Mutations in a minibinder against a Lachnospiraceae CarD-like protein

The target is a CarD-like/TRCF RNAP-interacting domain-containing protein from Lachnospiraceae.

Target sequence: MFEIGDYIIYGNHGVCRVEDIGGLNIPGVDQSKKCYTLQPVFSKSSTLYTPVDNDKVVMRRVISNEEALELIEQIPDISLIGVENDKQREEAYKEALRHHDCKDWIKIIKTLYVRKQERLSQGKKLTFTDEKYLNIAKDCLFGELSIAMDMNREEVEDLISERLEEVNLV

Starting binder and first template: SMTLEEMIRDPLAFAAEQMGDDMFSDVVKLVLRLQKEGKLVLEILKEELKKEYPDTYDRFMASQ

Modelled complex:
């Protein structure tokens, strides 16, 4: 059960703040059925409402500052996504995104940075699809880490880029 | 013949049963706005749902 003021990951909406918990103030609606009122932090999306017992959308607390620091230290050891062939590539990225987990987002970012360097060596850029998934993973990860570590997006991006450079992925 | 309570319940009950993040939110937001404007009537709700949230409207109508 989350509390008012908590920051959570709410499915594809990313980081949201819990603004209210309670019954909807609508005549004739059962006030004993509680809903979260959620405000996306980084998007211009309007307020969201979800039942507190919704089990069809990922809802979890943003990781702690300590957990974020540990995650960043683990970046060199996080494996790449194993893609069997180019036809399976997009599905592999989609599958990695399904659990809304920071390590999975890092796997995508690392995998696509390796692919970016490989394509650059051939005089090519990442495909539109590659850029799409790289941007999704970066937005998710940097959004959560900025809240977890109380840093702005640019500061988080610089920190992660430095770690990726240390392992020769950037 | 349909009471205001019944009109409100049907869209919210459907949205709650689906438990989809966008569908429930779409219906709740629209109901709250129409309530504030004094226009919470089923026919207006359906019209505004179709206008603002056509995918949610299509799913709601398919469930009827």
């Amino acid at each position: 059960m989350f509390e008012i003021g908590d920051y959570i990951i709410y499915g594809n909406h990313g980081v949201c703040r819990v603004e209210d918990i309670g019954g909807l103030n609508i005549p004739g609606v059962d006030q004993s059925k509680k809903c979260y009122t959620l405000q996306p932090v980084f998007s211009k999306s309007s307020t969201l409402y979800t039942p507190v017992d919704n089990d069809k959308v990922v809802m979890r607390r943003v990781i702690s500052n300590e957990e974020a620091l540990e995650l960043i230290e683990q970046i060199p050891d996080i494996s790449l996504i194993g893609v069997e062939n180019d036809k399976q590539r997009e599905e592999a990225y989609k599958e990695a995104l399904r659990h809304h987990d920071c390590k999975d987002w890092i796997k995508i970012i690392k995998t696509l940075y390796v692919r970016k360097q490989e394509r650059l060596s051939q005089g090519k850029k990442l495909t539109f699809t590659d850029e799409k998934y790289l941007n999704i993973a970066k937005d998710c990860l940097f959004g959560e880490l900025s809240i977890a570590m109380d840093m702005n997006r640019e500061e988080v991006e610089d920190l992660i880029s430095e770690r990726l450079e240390e392992v020769n992925l950037v | 013949s349909m009471t205001l309570e019944e009109m409100i319940r049907d869209p919210l009950a459907f949205a709650a049963e689906q438990m989809g993040d966008d569908m429930f939110s779409d219906v709740v937001k629209l109901v709250l706005r129409l309530q504030k404007e004094g226009k919470l009537v089923l026919e207006i709700l359906k019209e505004e749902l179709k206008k603002e949230y056509p995918d949610t409207y299509d799913r709601f109508m398919a469930s009827q």

Every structure and effect on binding reported here comes from computation, not experiment.

Variant 1. With L12H and S25E, the binder is predicted to hold the target far less firmly. In the template, helix 1 residue L12 only grazes target V29, while helix 2 residue S25 lies against target L48 and hydrogen-bonds to the backbone of target Y49. The variant has no reliable pose. Glutamate may be too long to replace a serine so close to the target backbone, although the histidine could also contribute.

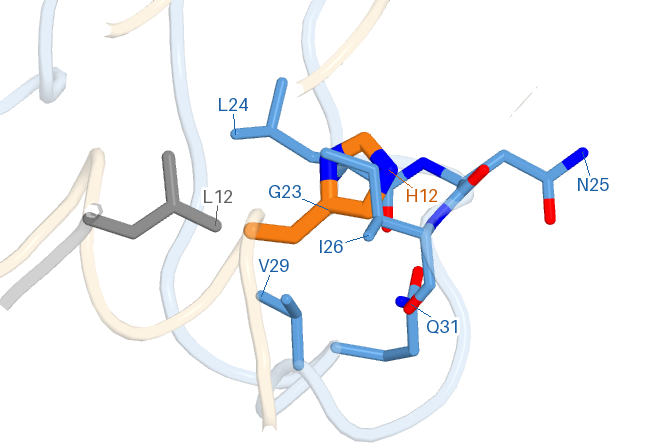
L12H overlaid on the template's pose near target I26 and V29, with the old side chain gray, the new one orange and target residues blue. The close-ups each come from a single predicted structure, whose polar contacts are dashed; the text counts only contacts that most of the models share.

Variant 2. Adding Q18K and D21P should make predicted binding much tighter. In helix 2, D21 lies against target Y10 and V57, whereas P21 meets target K56 and V57. In helix 1, Q18 brushes target K56, and K18 has no lasting contact. Binder E5 and I8 now reach target P27, binder Q35 leaves it, and binder K29 gains a hydrogen bond to the target T47 backbone. Proline plausibly suits the nonpolar valine better than a carboxylate does, but its effect is not isolated. Both mutations enter the template.

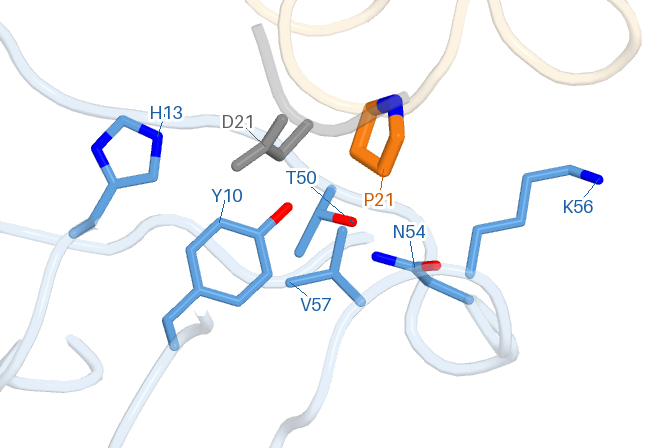
D21P beside target Y10, K56 and V57.

Variant 3. Checked in silico, F24L with Q35V and L40I looks like a large downgrade. Template F24, in helix 2, nestles against target C35, Y49, T50 and P51. Binder Q35 hydrogen-bonds to the target N25 backbone, and loop residue L40 rests on target P27. The variant cannot be placed with confidence. Leucine may fill the phenylalanine site poorly, and valine has no side-chain group for hydrogen bonding.

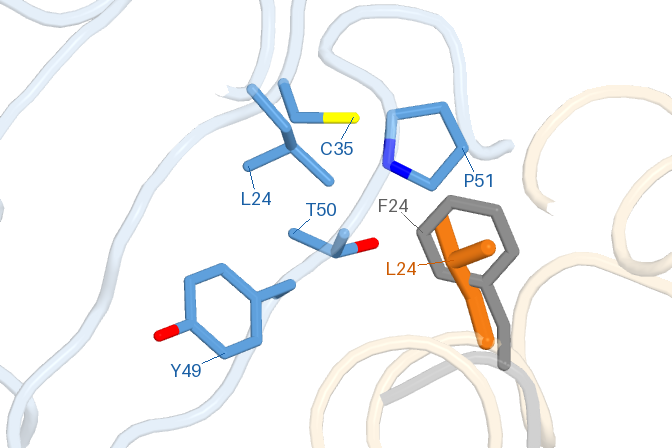
F24L among target C35, Y49, T50 and P51.

Variant 4. Relative to the template, P21Y and V28Q greatly weaken the modelled association. Binder P21 contacts target K56 and V57, and V28, in helix 2, contacts target L24 and Y49. No dependable complex emerges after the change. A polar amide may be costly between those hydrophobic neighbours, and tyrosine may be too large for the proline's place.

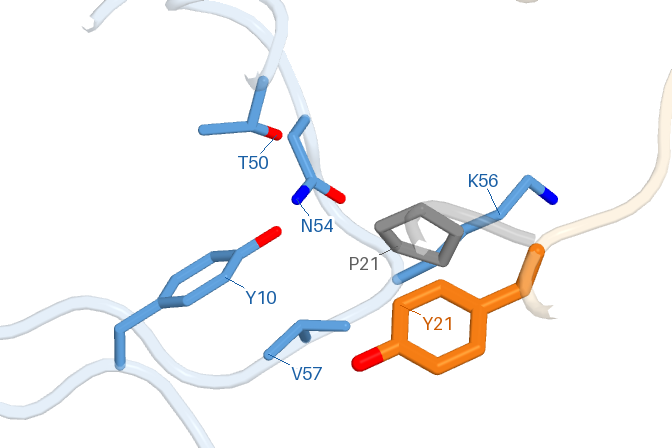
P21Y overlaid on the template's pose near target Y10, K56 and V57.

Variant 5. According to the prediction, the P21V, D22Y variant binds far worse than the template. These adjacent helix 2 positions supply the proline contact with target K56 and V57 and a hydrogen bond from D22 to target H13. The new pose is uncertain, but tyrosine is unlikely to reproduce the short aspartate's geometry, and valine lacks proline's backbone constraint.

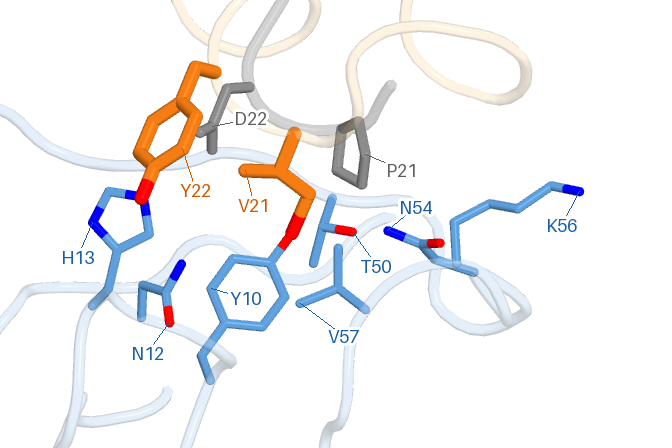
P21V and D22Y beside target H13, K56 and V57.

Variant 6. With I8T, P21F and D55E, the binder is expected to grip the target much less firmly, and no convincing pose is found. Template I8, in helix 1, covers target I26 and P27, whereas D55, in helix 4, has no regular partner on the target. Threonine offers less hydrophobic surface, and phenylalanine may crowd target K56 and V57, so either could underlie the loss.

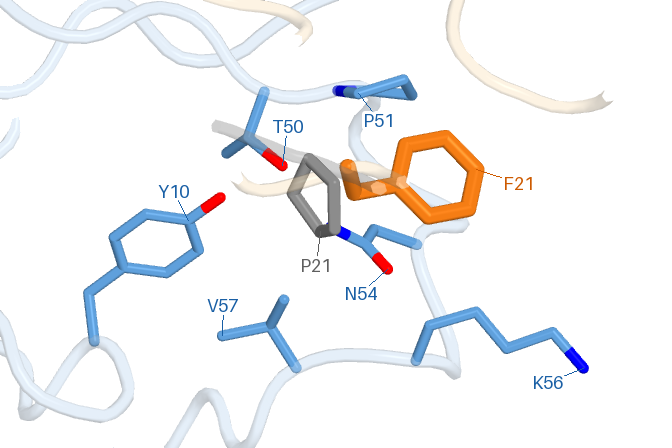
P21F near target Y10, P51, K56 and V57.

Variant 7. Adding L12A and K29E should make computed binding weaker. Template K29, in helix 2, hydrogen-bonds to target S46 and the T47 backbone while lying along target Y49. E29 still touches S46 and Y49 but forms neither bond, plausibly because a carboxylate cannot replace lysine as a donor. Binder A12 settles against target V29, which L12 only skims, yet binder E5 loses target P27 and G28, and binder I8 also loses P27.

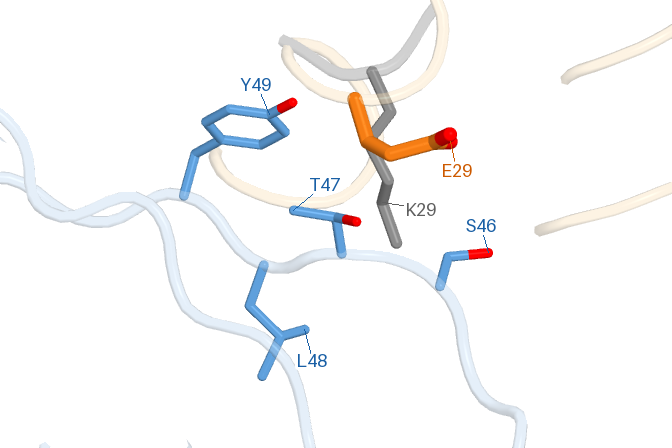
K29E beside target S46, T47 and Y49.

Variant 8. In silico, M7F with V31T looks like a downgrade. Binder position 7, in helix 1, makes no persistent target contact with either side chain. In helix 2, T31 keeps the valine's contact with target I26 but brings a hydroxyl to a nonpolar partner, a possible source of the penalty. Binder I8 also loses target P27, and binder K29 loses its bond to the target T47 backbone.

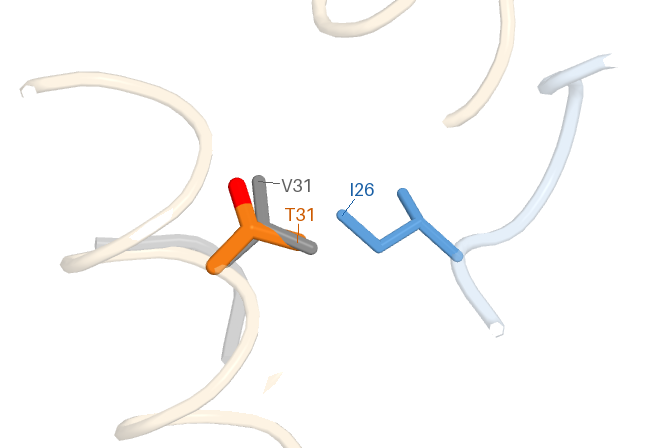
V31T next to target I26.

Variant 9. Compared with the template, K29Y and Q35F sharply weaken the predicted association. Both replace hydrogen-bonding residues of helix 2: K29 engages target S46 and T47, and Q35 engages target N25. The variant's contacts cannot be assigned, but phenylalanine has no polar side-chain group, and rigid tyrosine probably cannot bridge two partners as lysine does.

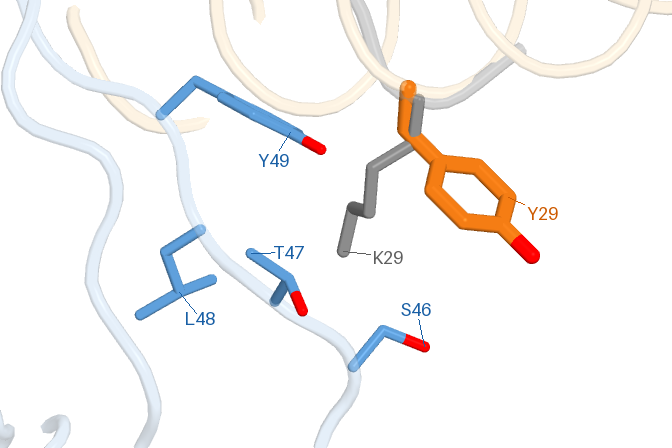
K29Y beside target S46, T47 and Y49.

Variant 10. The E5W, I8Q variant is predicted to bind far worse than the template. Binder E5 lies against target P27 and G28, while W5 merely brushes G28. Binder Q8 gives up the isoleucine's contacts with target I26 and P27, and binder L40 also loses P27. New contacts from binder L12 to target V29 and binder Q35 to target I26 do not compensate, suggesting that close coverage of this loop around its proline matters.

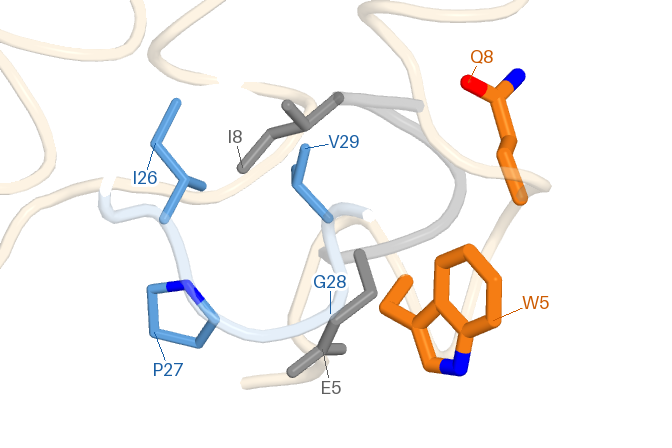
E5W and I8Q along target I26, P27, G28 and V29.

Variant 11. With R9K, E17A and D22S, the modelled binder holds the target far less firmly and has no well-defined pose. In the template, helix 1 residues R9 and E17 make only glancing contact with target G28 and K56, respectively. The bond from binder D22 to target H13 is the clearest interaction at risk, since serine is shorter and uncharged, but the three effects cannot be separated.

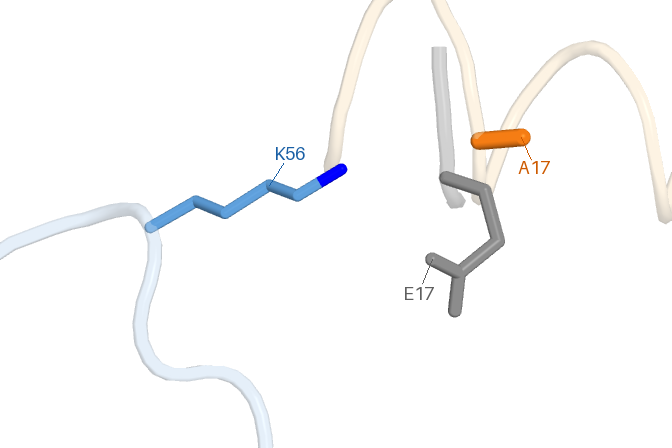
E17A near target K56.

Variant 12. Introducing E17K and F24T is expected to make binding much weaker. No trustworthy placement results. Threonine is probably too small and polar to replace the ring against target C35, Y49, T50 and P51, and lysine at binder position 17 could repel the nearby target K56.

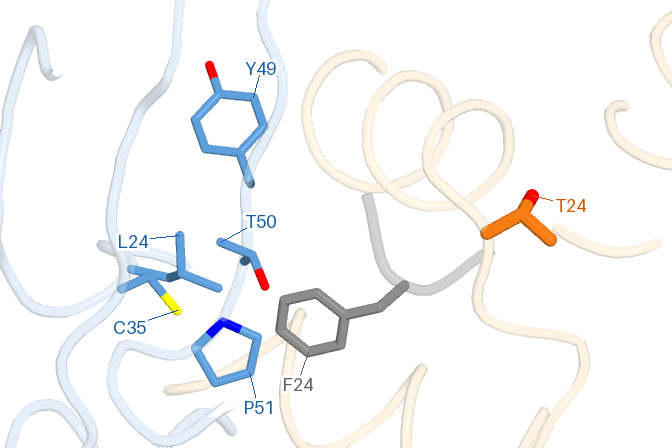
F24T overlaid on the template's pose among target C35, Y49, T50 and P51.

Variant 13. Evaluated computationally, R9Q with P21W and F24V looks like a severe downgrade. Binder V24 keeps none of the phenylalanine's contacts, and Q9 loses the arginine's light touch on target G28. Binder W21 meets target P51 instead of K56 and V57. Although binder S25 gains target L48, binder E5 and I8 both lose target P27, and E5 also loses target G28. The added bulk at position 21 apparently cannot make up for the missing ring at 24.

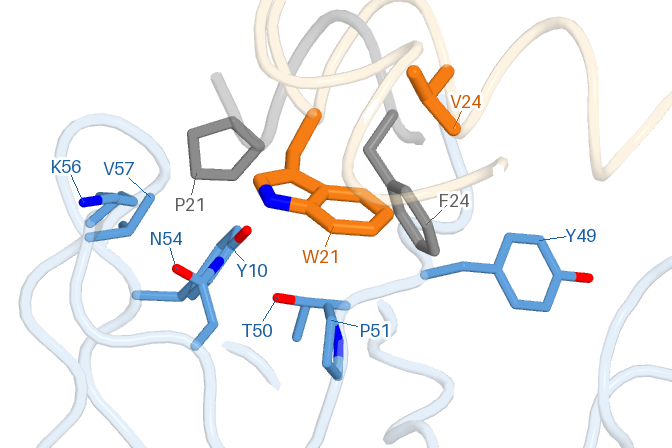
P21W and F24V near target Y49, P51, K56 and V57.

Variant 14. Relative to the template, E5D, F24Y and S25D greatly weaken the computed association, leaving the pose unresolved. Aspartate shortens the binder side chain that meets target P27 and G28, and tyrosine adds a hydroxyl to the ring beside target C35 and P51. A carboxylate at binder position 25 may also be unable to keep serine's bond to the target Y49 backbone. Any of these could contribute.

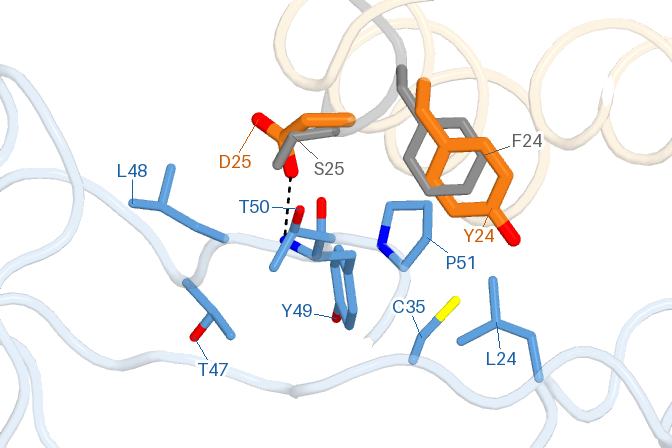
F24Y and S25D beside target C35, L48, Y49 and P51.

Variant 15. By prediction, the K29T, L40Q variant binds much worse than the template. Without a credible pose, only the old contacts offer an explanation. Threonine probably lacks the reach to bond with target S46 and T47, and glutamine puts a polar group where the binder's loop leucine covers target P27.

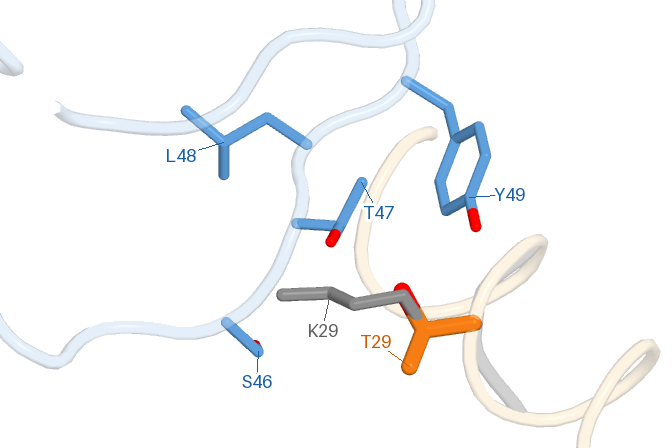
K29T beside target S46, T47 and Y49.

Variant 16. With R9F, F24D and V31A, the binder is predicted to hold the target far more loosely, with no clear docking position. Aspartate brings charge to the largely nonpolar site by target C35, Y49 and P51, and alanine offers target I26 less surface than valine. Both seem likelier causes than replacing binder R9, which only skims target G28.

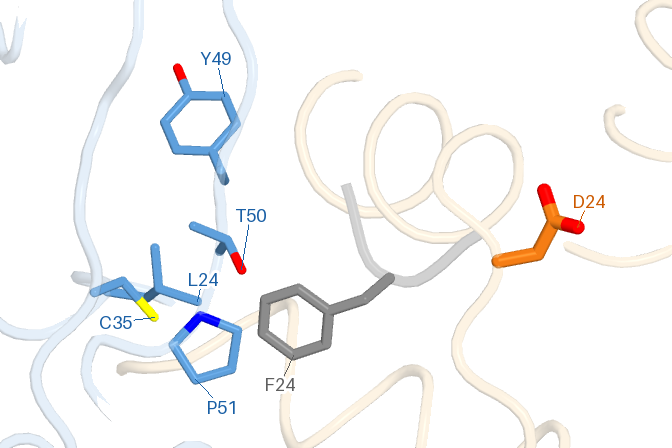
F24D overlaid on the template's pose among target C35, Y49, T50 and P51.

Variant 17. Adding S25N and Q35R should make modelled binding much weaker. Template S25 and Q35 bond to the backbone of target Y49 and N25, respectively. Both replacements can form hydrogen bonds, yet no reliable complex is obtained. Because backbone partners have little freedom to adjust, side-chain length may matter as much as polarity.

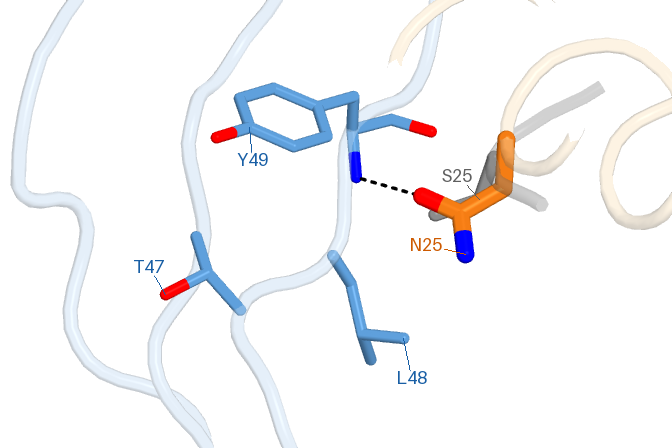
S25N next to target T47, L48 and Y49.

Variant 18. Checked in silico, S25A with L40F looks like a major downgrade, and its pose is indeterminate. Alanine removes the hydroxyl available to bond with the target Y49 backbone, so small size alone may not suffice at binder position 25. Phenylalanine may also fit against target P27 less well than leucine.

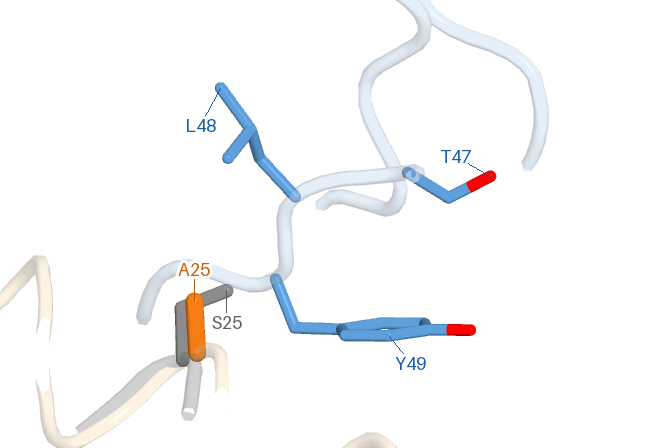
S25A next to target T47, L48 and Y49.

Variant 19. Relative to the template, M7F, D10E and I44N greatly strengthen the predicted association. Binder positions 7 and 10, in helix 1, and 44, in helix 3, make no sustained target contact before or after. Binder R9 regains a hydrogen bond to the target G28 backbone that is present in the starting design. An indirect adjustment of helix 1 is possible, but the contacts do not establish the cause. M7F also occurs in the unfavorable variant 8, and no single mutation can be credited. All three are kept.

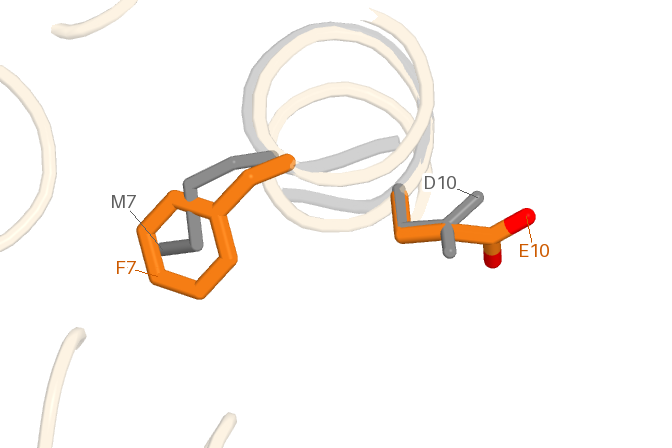
M7F and D10E, with no target residue close enough to be drawn.

The best design is variant 19, which carries M7F, D10E, Q18K, D21P and I44N. It has a confidently modelled interface and is predicted to bind far better than the starting binder.

Final sequence: SMTLEEFIREPLAFAAEKMGPDMFSDVVKLVLRLQKEGKLVLENLKEELKKEYPDTYDRFMASQ

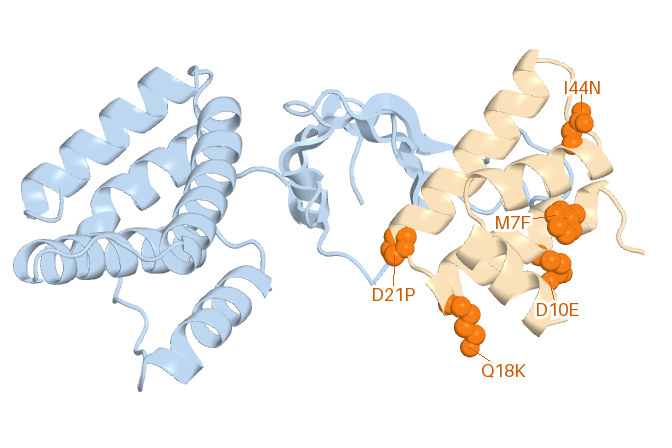
The final complex, with the target pale blue, the binder pale orange and side chains that differ from the start as orange spheres.

The predictions favor a binder whose helix 2 lays a hydrophobic face across target Y49 and the neighbouring loop. Binder F24 meets target C35, Y49, T50 and P51, while the aliphatic V28, V31 and L32 together cover target L24, I26 and Y49. Around this core, they favor polar side chains of particular lengths: aspartate at binder position 22 for target H13, serine at 25 for the target Y49 backbone, lysine at 29 for target S46 and the T47 backbone, and glutamine at 35 for the target N25 backbone.

At one edge, the favored design sets a compact proline at position 21 against target K56 and V57, with the backbone of binder A16 and E17 also bonding to K56. At the other, binder E5, I8, R9 and L40 enclose the target loop from I26 to G28, with aliphatic side chains at 8 and 40.

The predictions disfavor every tested variant that replaces binder F24, S25 or K29, puts an aromatic residue or valine at 21, or adds polarity at 8, 28, 31 or 40. Since all mutations come in combination, these preferences are inferences. Overall, they favor preserving the helix 2 core and its hydrogen bonds while seeking gains at the rim of the interface and beyond it.